Interviewer: The target is a FlgN family protein from Kyrpidia: MSLDKEGLLAVLHTQQGLLKRMSDLGEDILRAAGEEDAVQRVMTLSDTRKEVFEQLREVMSPEDLRLAALLDHPDPEIRDAAGQVKDQFEAVMEQDRRLQQTFVNLLGKVGDTLLGLQQSLKVEKTYRQGGGTPDGVFFDRRR

The starting design is a 94-residue minibinder: MFSFEARFFLFQALNEGLKAVAFLVEVAEEAEEEEEEEEEERRERLVEGAAELWRELSSLARRAQESDDEDAIAEFYRALRGAAEKFLRKLPSA

Structure prediction before any mutation:
């Protein structure tokens, strides 16, 4: 079933709205990355952003809406709306590079915690096996 | 659209790996308060497994950042799947 002009414009406007939500969530993620509990907040926001992307995929079905063809559509109103979707999608792709760097930075923070746990386990094991404090102070407290 | 879509889902899969590593770290931190020797050894295995997965995720994430090529993205996806399978084999049964 093909869509008429009003149906095509409605789909294109829906795509614009979903792309704006993705962009807004992306900025929220970038802000959350600087906060104390960044890992948890970024992961939660990323799950929400994934749900929005899934909705976008459903609306951009290759058979019902082919952006390349709509960019060459004979109706100038449809061409203009498709152009806006294309521009918004390109902006989201550019934002994605910044978001990927944020993921790498968070992965580094988790690695720092892992290193601390490995060192703490090593100290605890030495204290329990050695029975004394050859290096000075050993504690069995959680950090 | 297709290249972005593949990369988007690749990084979403990496994010699921990050969740798994973060969860293992949290469990290991909570287990630190238990002083039984057998539980400490279990905790050591969890931390070692998490560290191994973290190293693999870190390598994959950097390579994925550097590529827009569809063939390279497919290769990164296969590597990520392999890392996930290794991770599953290292999880304790619980």
């Amino acid at each position: 079933m093909s869509l008429d002009k009003e149906g095509l414009l409605a789909v294109l406007h829906t795509q614009q709205g979903l792309l704006k939500r993705m962009s807004d969530l992306g900025e929220d993620i970038l802000r959350a990355a600087g906060e104390e509990d960044a890992v948890q907040r970024v992961m939660t926001l990323s799950d929400t952003r994934k749900e929005v992307f899934e909705q976008l995929r459903e609306v951009m079905s290759p058979e019902d809406l082919r952006l390349a063809a709509l960019l060459d559509h004979p109706d100038p109103e449809i061409r203009d709306a498709a152009g806006q979707v294309k521009d918004q999608f390109e902006a989201v792709m550019e934002q994605d590079r910044r978001l990927q760097q944020t993921f790498v930075n968070l992965l580094g923070k988790v690695g720092d915690t892992l290193l601390g746990l490995q060192q703490s386990l090593k100290v605890e094991k030495t204290y329990r096996q050695g029975g004394g404090t050859p290096d000075g102070v050993f504690f069995d407290r959680r950090r | 659209m297709f290249s972005f879509e593949a990369r988007f889902f690749l990084f979403q899969a990496l994010n699921e790996g990050l969740k798994a590593v973060a969860f293992l770290v949290e469990v290991a931190e909570e287990a630190e308060e238990e002083e039984e020797e057998e539980e400490e050894e279990r905790r050591e295995r969890l931390v070692e497994g998490a560290a191994e997965l973290w190293r693999e995720l870190s390598s994959l994430a950097r390579r994925a950042q550097e590529s827009d090529d569809e063939d390279a993205i497919a290769e990164f996806y296969r590597a990520l799947r392999g890392a996930a399978e290794k991770f599953l084999r290292k999880l304790p049964s619980a």

How does it sit?

Designer: Its first two helices lie along the target's helices. Aromatic side chains meet target Phe53, Phe89 and Phe103, a hydrophobic stretch follows target Leu107 through Leu121, and salt bridges flank these patches. All structures and binding effects here come from prediction, with no laboratory measurement. Each candidate is compared with the parent, the best design so far, and substitutions are always in the binder.

Interviewer: What about Phe4Tyr with Glu32Tyr? Phe4 lies against target Phe53, Phe89, Met93 and Asp96, and Glu32 is near target Glu124.

Designer: The ranking hardly moves. Tyr4 adds a hydrogen bond to target Asp96 and Tyr32 reaches target Leu121, but binder Arg43 loses that leucine, perhaps offsetting the gains.

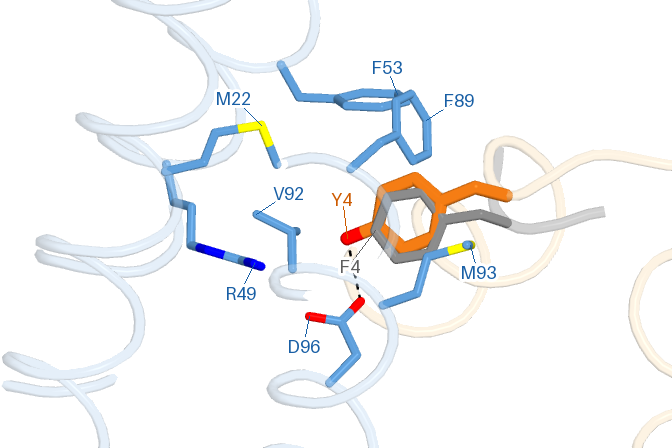
Phe4Tyr near target Phe53, Phe89 and Asp96, with the old side chain gray, the new orange and target residues blue. Only one of the repeated predictions is pictured each time, with dashes for its possible hydrogen bonds; a bond that most other predictions lack is treated as absent in the text.

Interviewer: And Val25Phe with Glu44Gln? Val25 touches target Thr113, Leu114 and Leu117, while Glu44 pairs with target Lys125.

Designer: The candidate ranks lower, with no reliable placement. The ring may be too bulky, or the salt bridge may be needed.

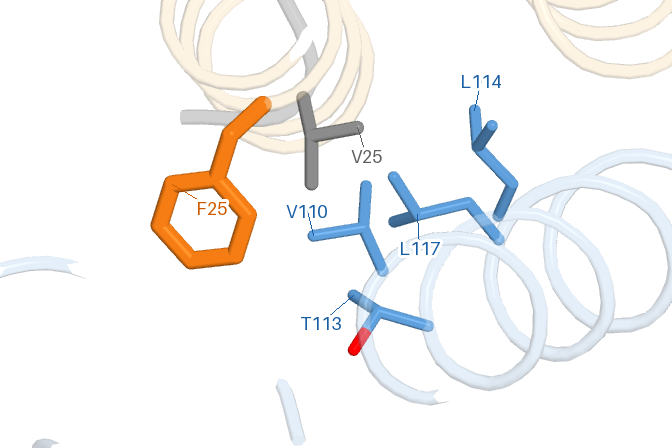
Val25Phe overlaid on the parent's pose, near target Thr113, Leu114 and Leu117.

Interviewer: Take Gln12Leu with Trp54Glu. Gln12 touches target Lys50. Trp54 covers target Leu107, Gly111 and Leu114, hydrogen bonding to Leu107's backbone.

Designer: The pair is predicted to be tolerated, without gain. Leu12 retains target Lys50, while Glu54 gives up the hydrogen bond and target Leu114. The contacts don't explain why that costs so little.

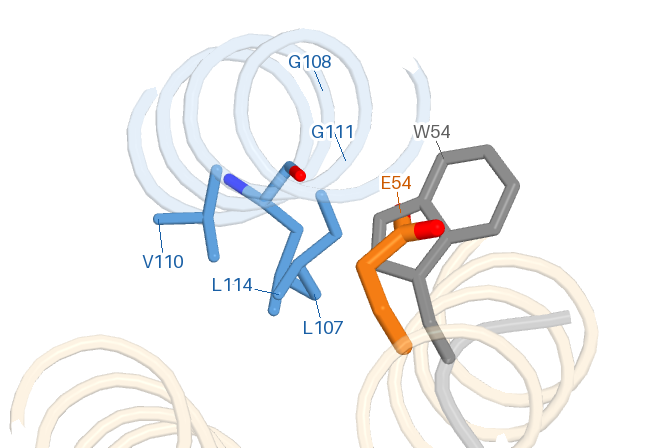
Trp54Glu beside target Leu107, Gly111 and Leu114.

Interviewer: How do Phe9Asp and Ala51Leu fare? Phe9 rests on target Phe53, Glu54 and Arg57, and Ala51 grazes target Leu114 and Gln118.

Designer: The modelled interaction gets stronger, and this becomes the parent. Asp9 forms a salt bridge with target Arg57, and Leu51 fits against target Leu114, Leu115 and Gln118. Charge pairing, fuller packing or both could be responsible.

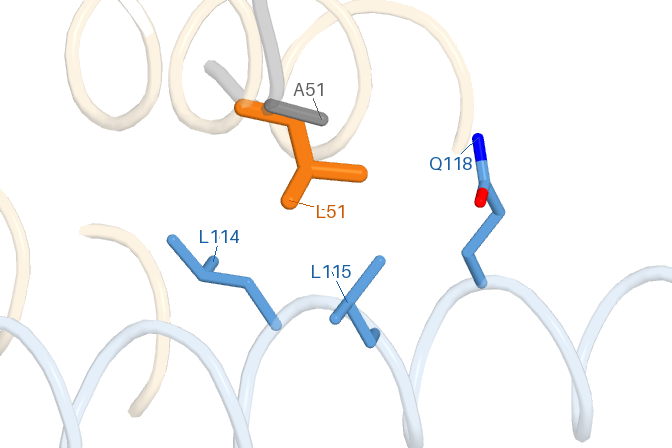
Ala51Leu beside target Leu114, Leu115 and Gln118.

Interviewer: Consider Leu14Lys with Ala84Lys. Leu14 brushes target Gln100 and Phe103, and Ala84 has no lasting target contact.

Designer: They rank about level with the parent. Lys14 lies against target Phe103, probably using its hydrocarbon stem, and Lys84 stays off the interface.

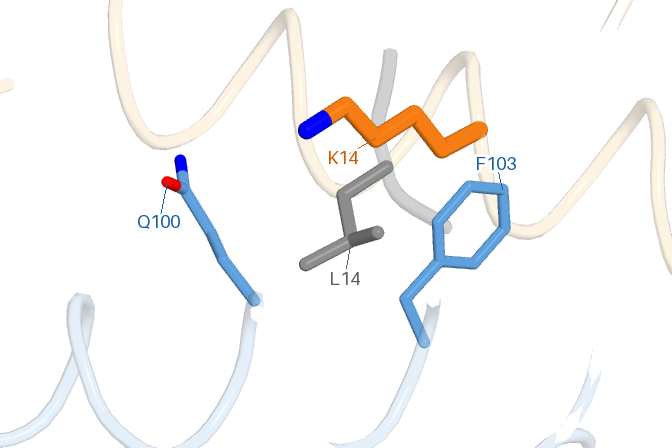
Leu14Lys beside target Gln100 and Phe103.

Interviewer: What of Gln12Leu with Phe23Leu? Gln12 now just grazes target Lys50, and Phe23 is off the interface.

Designer: The calculation has no real preference. Leu12 leans on target Lys50 and Leu23 stays clear, but the binder's Asp9 and Lys19 lose their salt bridges, possibly cancelling any benefit.

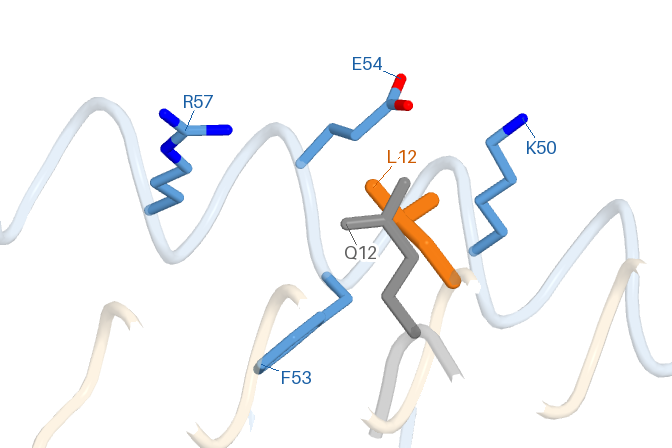
Gln12Leu near target Lys50 and Phe53.

Interviewer: And Gln12Tyr at that same light contact, with Phe76Ile in the third helix, clear of the target?

Designer: This candidate is superior by the score and takes over as parent. Tyr12 hydrogen bonds to target Arg49 and lies across target Lys50 and Phe53, while binder Phe8 gains target Val92, Met93 and Asp96. A ring with a hydroxyl plausibly suits this mixed surface, though Ile76, still without contact, could help indirectly.

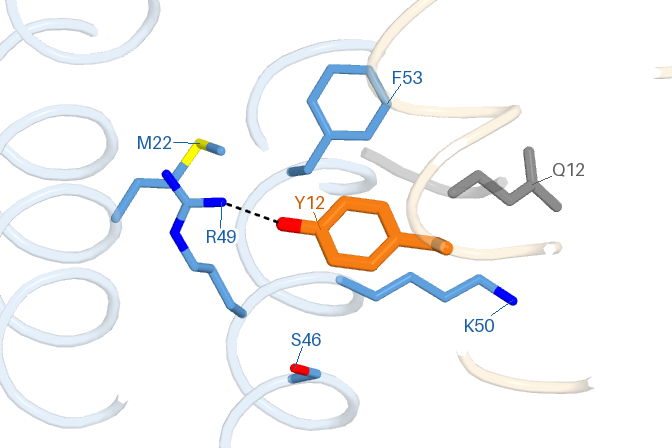
Gln12Tyr beside target Arg49, Lys50 and Phe53.

Interviewer: What happens with Phe8Leu and Ser58Thr? Phe8 also touches target Met22 and Phe53, and Ser58 skims target Leu107.

Designer: The predicted interaction is essentially unchanged. Leu8 retains only target Met22 and Phe53, and Thr58 remains peripheral. Binder Met1 and Phe4 pick up contacts, which may compensate.

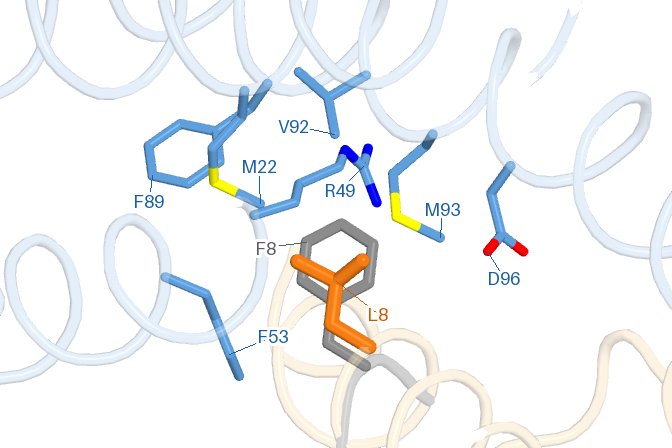
Phe8Leu near target Met22, Phe53 and Met93.

Interviewer: Suppose Phe8Leu comes instead with Glu33Tyr, where the glutamate makes no consistent contact?

Designer: Again the ranking holds steady. Leu8 keeps just target Phe53, Tyr33 adds nothing, and binder Met1 and Phe4 again extend their contacts. A smaller hydrophobe seems sufficient at position 8.

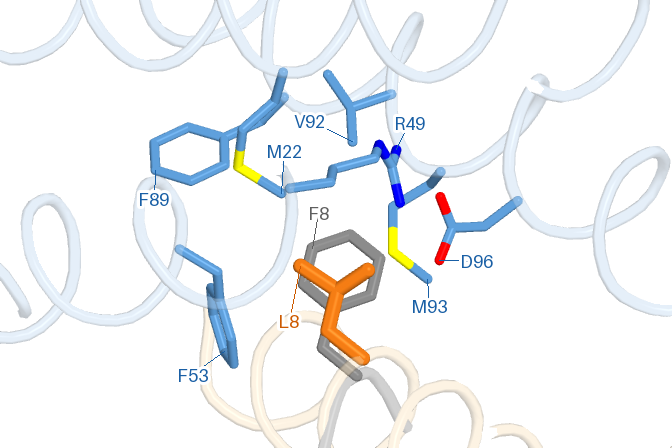
Phe8Leu near target Phe53, Val92 and Met93.

Interviewer: What about reverting with Asp9Phe and Tyr12Gln? Asp9 pairs with target Arg57, close to target Glu54, and Tyr12 bonds to target Arg49.

Designer: The calculation disfavors it. Phe9 touches target Phe53 and Arg57 without a salt bridge, and Gln12 keeps only target Lys50. Either lost polar interaction could matter.

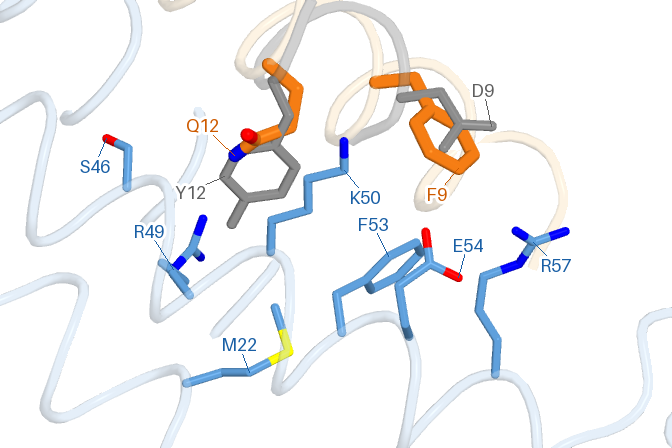
Tyr12Gln and Asp9Phe near target Arg49, Lys50, Phe53 and Arg57.

Interviewer: How about Leu14Phe with Val47Leu? Leu14 touches target Phe103, and Val47 meets target Leu117, Gln118 and Leu121.

Designer: Neither design is clearly favored. Phe14 keeps target Phe103, while Leu47 holds only target Leu117. Extra bulk apparently buys nothing here.

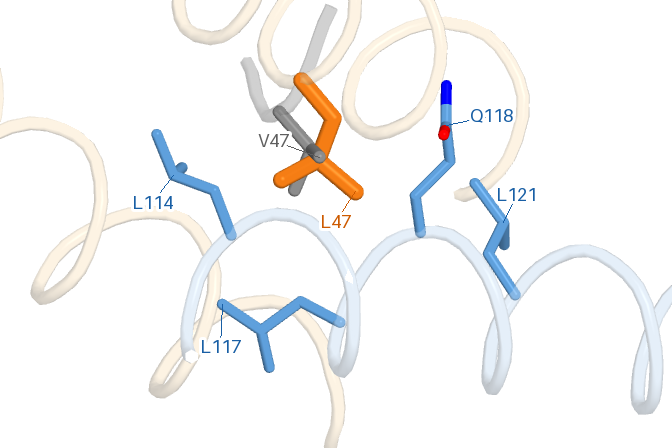
Val47Leu beside target Leu117, Gln118 and Leu121.

Interviewer: Take Ala50Asp and Leu57Lys, whose present side chains rest on target Leu114 and Leu107 respectively.

Designer: They are predicted to be severely damaging, leaving no dependable pose. Burying charges against leucines is the likely problem, since they shed water without finding a partner.

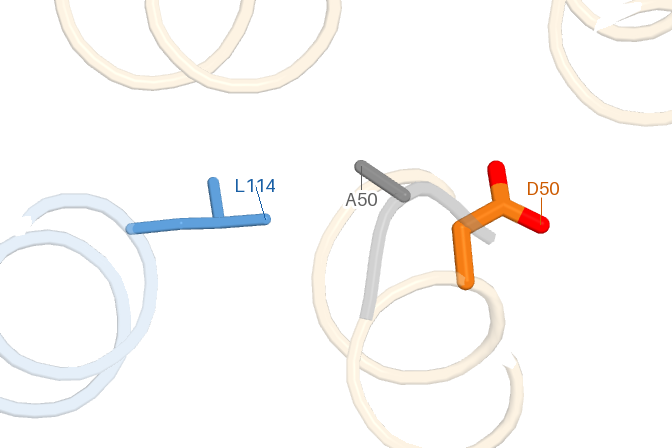
Ala50Asp beside target Leu114.

Interviewer: And Val21Lys with Ala50Lys? Val21 touches target Val110, next to Ala50's contact with target Leu114.

Designer: That ranks far lower, with the placement again uncertain. This hydrophobic stretch seems to reject either charge, although position 50 never changes alone.

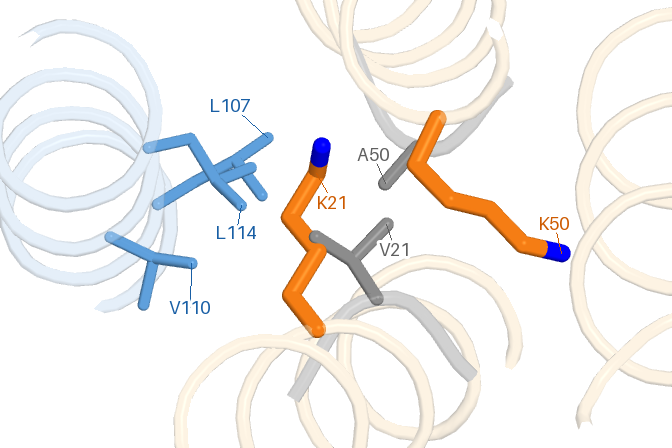
Val21Lys and Ala50Lys near target Leu107, Val110 and Leu114.

Interviewer: What do Leu18Gly and Ala61Gly do? Both residues touch target Phe103, and Leu18 also meets target Met43 and Leu107.

Designer: The modelled interaction gets much weaker and the binder shifts. Gly18 merely grazes target Phe103, and Gly61 target Gln100. The glycines probably remove central packing and loosen their helices.

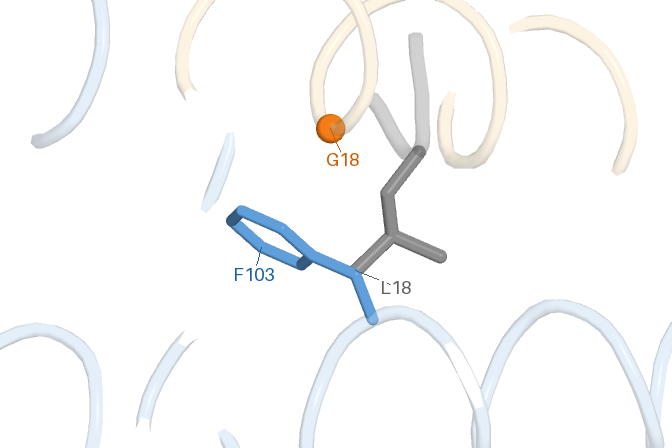
Leu18Gly beside target Phe103.

Interviewer: Consider Tyr12Leu with Glu32Arg. Tyr12 spans target Arg49, Lys50 and Phe53, and Glu32 now touches target Leu117.

Designer: The candidate is inferior by the score. Leu12 keeps only target Lys50, with no hydrogen bond, and Arg32 scarcely reaches target Leu117. This fits a preference for tyrosine at 12, though Arg32 may contribute.

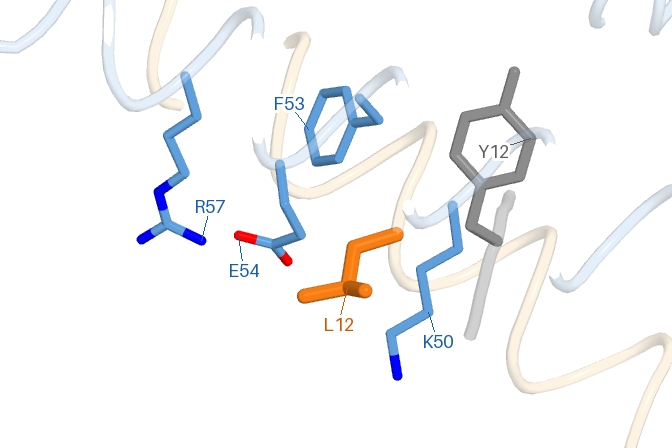
Tyr12Leu near target Lys50 and Phe53.

Interviewer: What about Leu18Glu, against target Met43, Phe103 and Leu107, with Glu35Tyr in a loop away from the interface?

Designer: It ranks lower, and the pose moves. Glu18 hydrogen bonds to target Ser46 but abandons the hydrophobic contacts, while Tyr35 stays unengaged. As with glycine, losing leucine's packing is the likely cause.

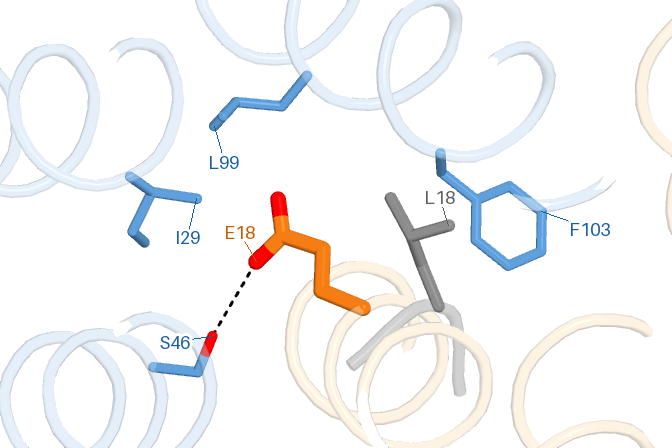
Leu18Glu near target Ser46 and Phe103.

Interviewer: And Glu16Gln with Lys19Arg? Glu16 sits near target Asp47, while Lys19 pairs with that aspartate and touches target Met43.

Designer: The calculation favors this candidate, making it the parent. Gln16 removes a like charge, and Arg19 keeps lysine's contacts while adding a hydrogen bond to target Met43's backbone. Relieved repulsion and the added bond may both help.

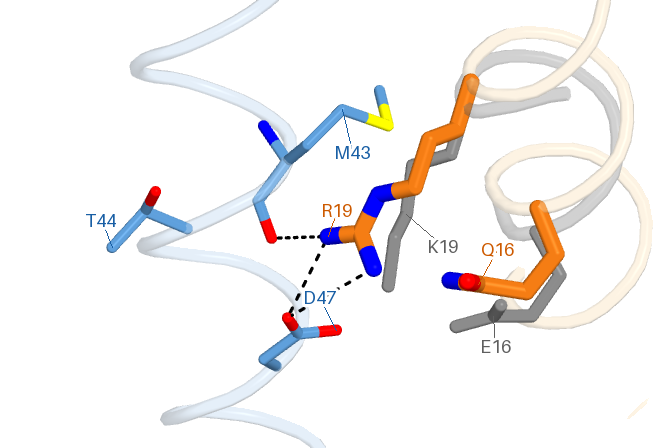
Lys19Arg and Glu16Gln beside target Met43, Thr44 and Asp47.

Interviewer: Which design comes out best overall?

Designer: That one, carrying Phe9Asp, Gln12Tyr, Glu16Gln, Lys19Arg, Ala51Leu and Phe76Ile. It ranks far above the start, with a confidently predicted interface in which Tyr12 now bonds to target Asp47 and Asp9 also pairs with target Lys50.

Its sequence is: MFSFEARFDLFYALNQGLRAVAFLVEVAEEAEEEEEEEEEERRERLVEGALELWRELSSLARRAQESDDEDAIAEIYRALRGAAEKFLRKLPSA

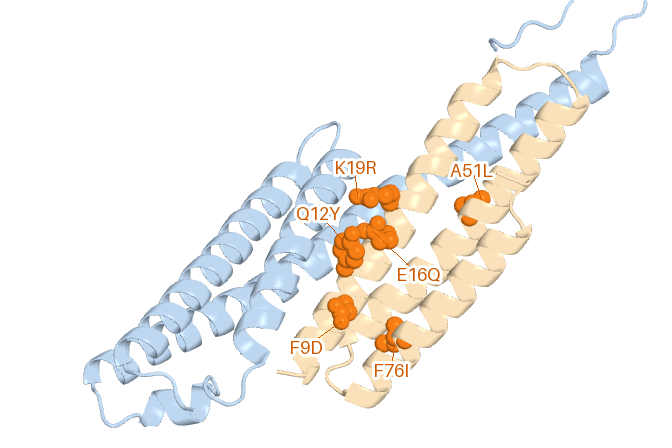
The final complex, with the target pale blue, the binder pale orange and side chains differing from the start as orange spheres.

Interviewer: So what does this target want from a binder?

Designer: The predictions favor a hydrophobic center: binder Leu18 against target Met43 and Phe103, with Val21, Val25, Ala50, Leu51 and Leu57 along the stretch from target Leu107 to Leu115. Nearby, they favor Asp9 facing target Arg57, Tyr12 over target Lys50, and neutral Gln16 with positive Arg19 beside target Asp47. Binder positions 4 and 8 accept some variation in covering target Phe53, and 14 and 54 even tolerate charge.

Because substitutions come in pairs, individual credit remains an inference. The predictions argue against charges at binder positions 18, 21, 50 and 57, glycines facing target Phe103, and combining a bulky residue at 25 with loss of Glu44's salt bridge.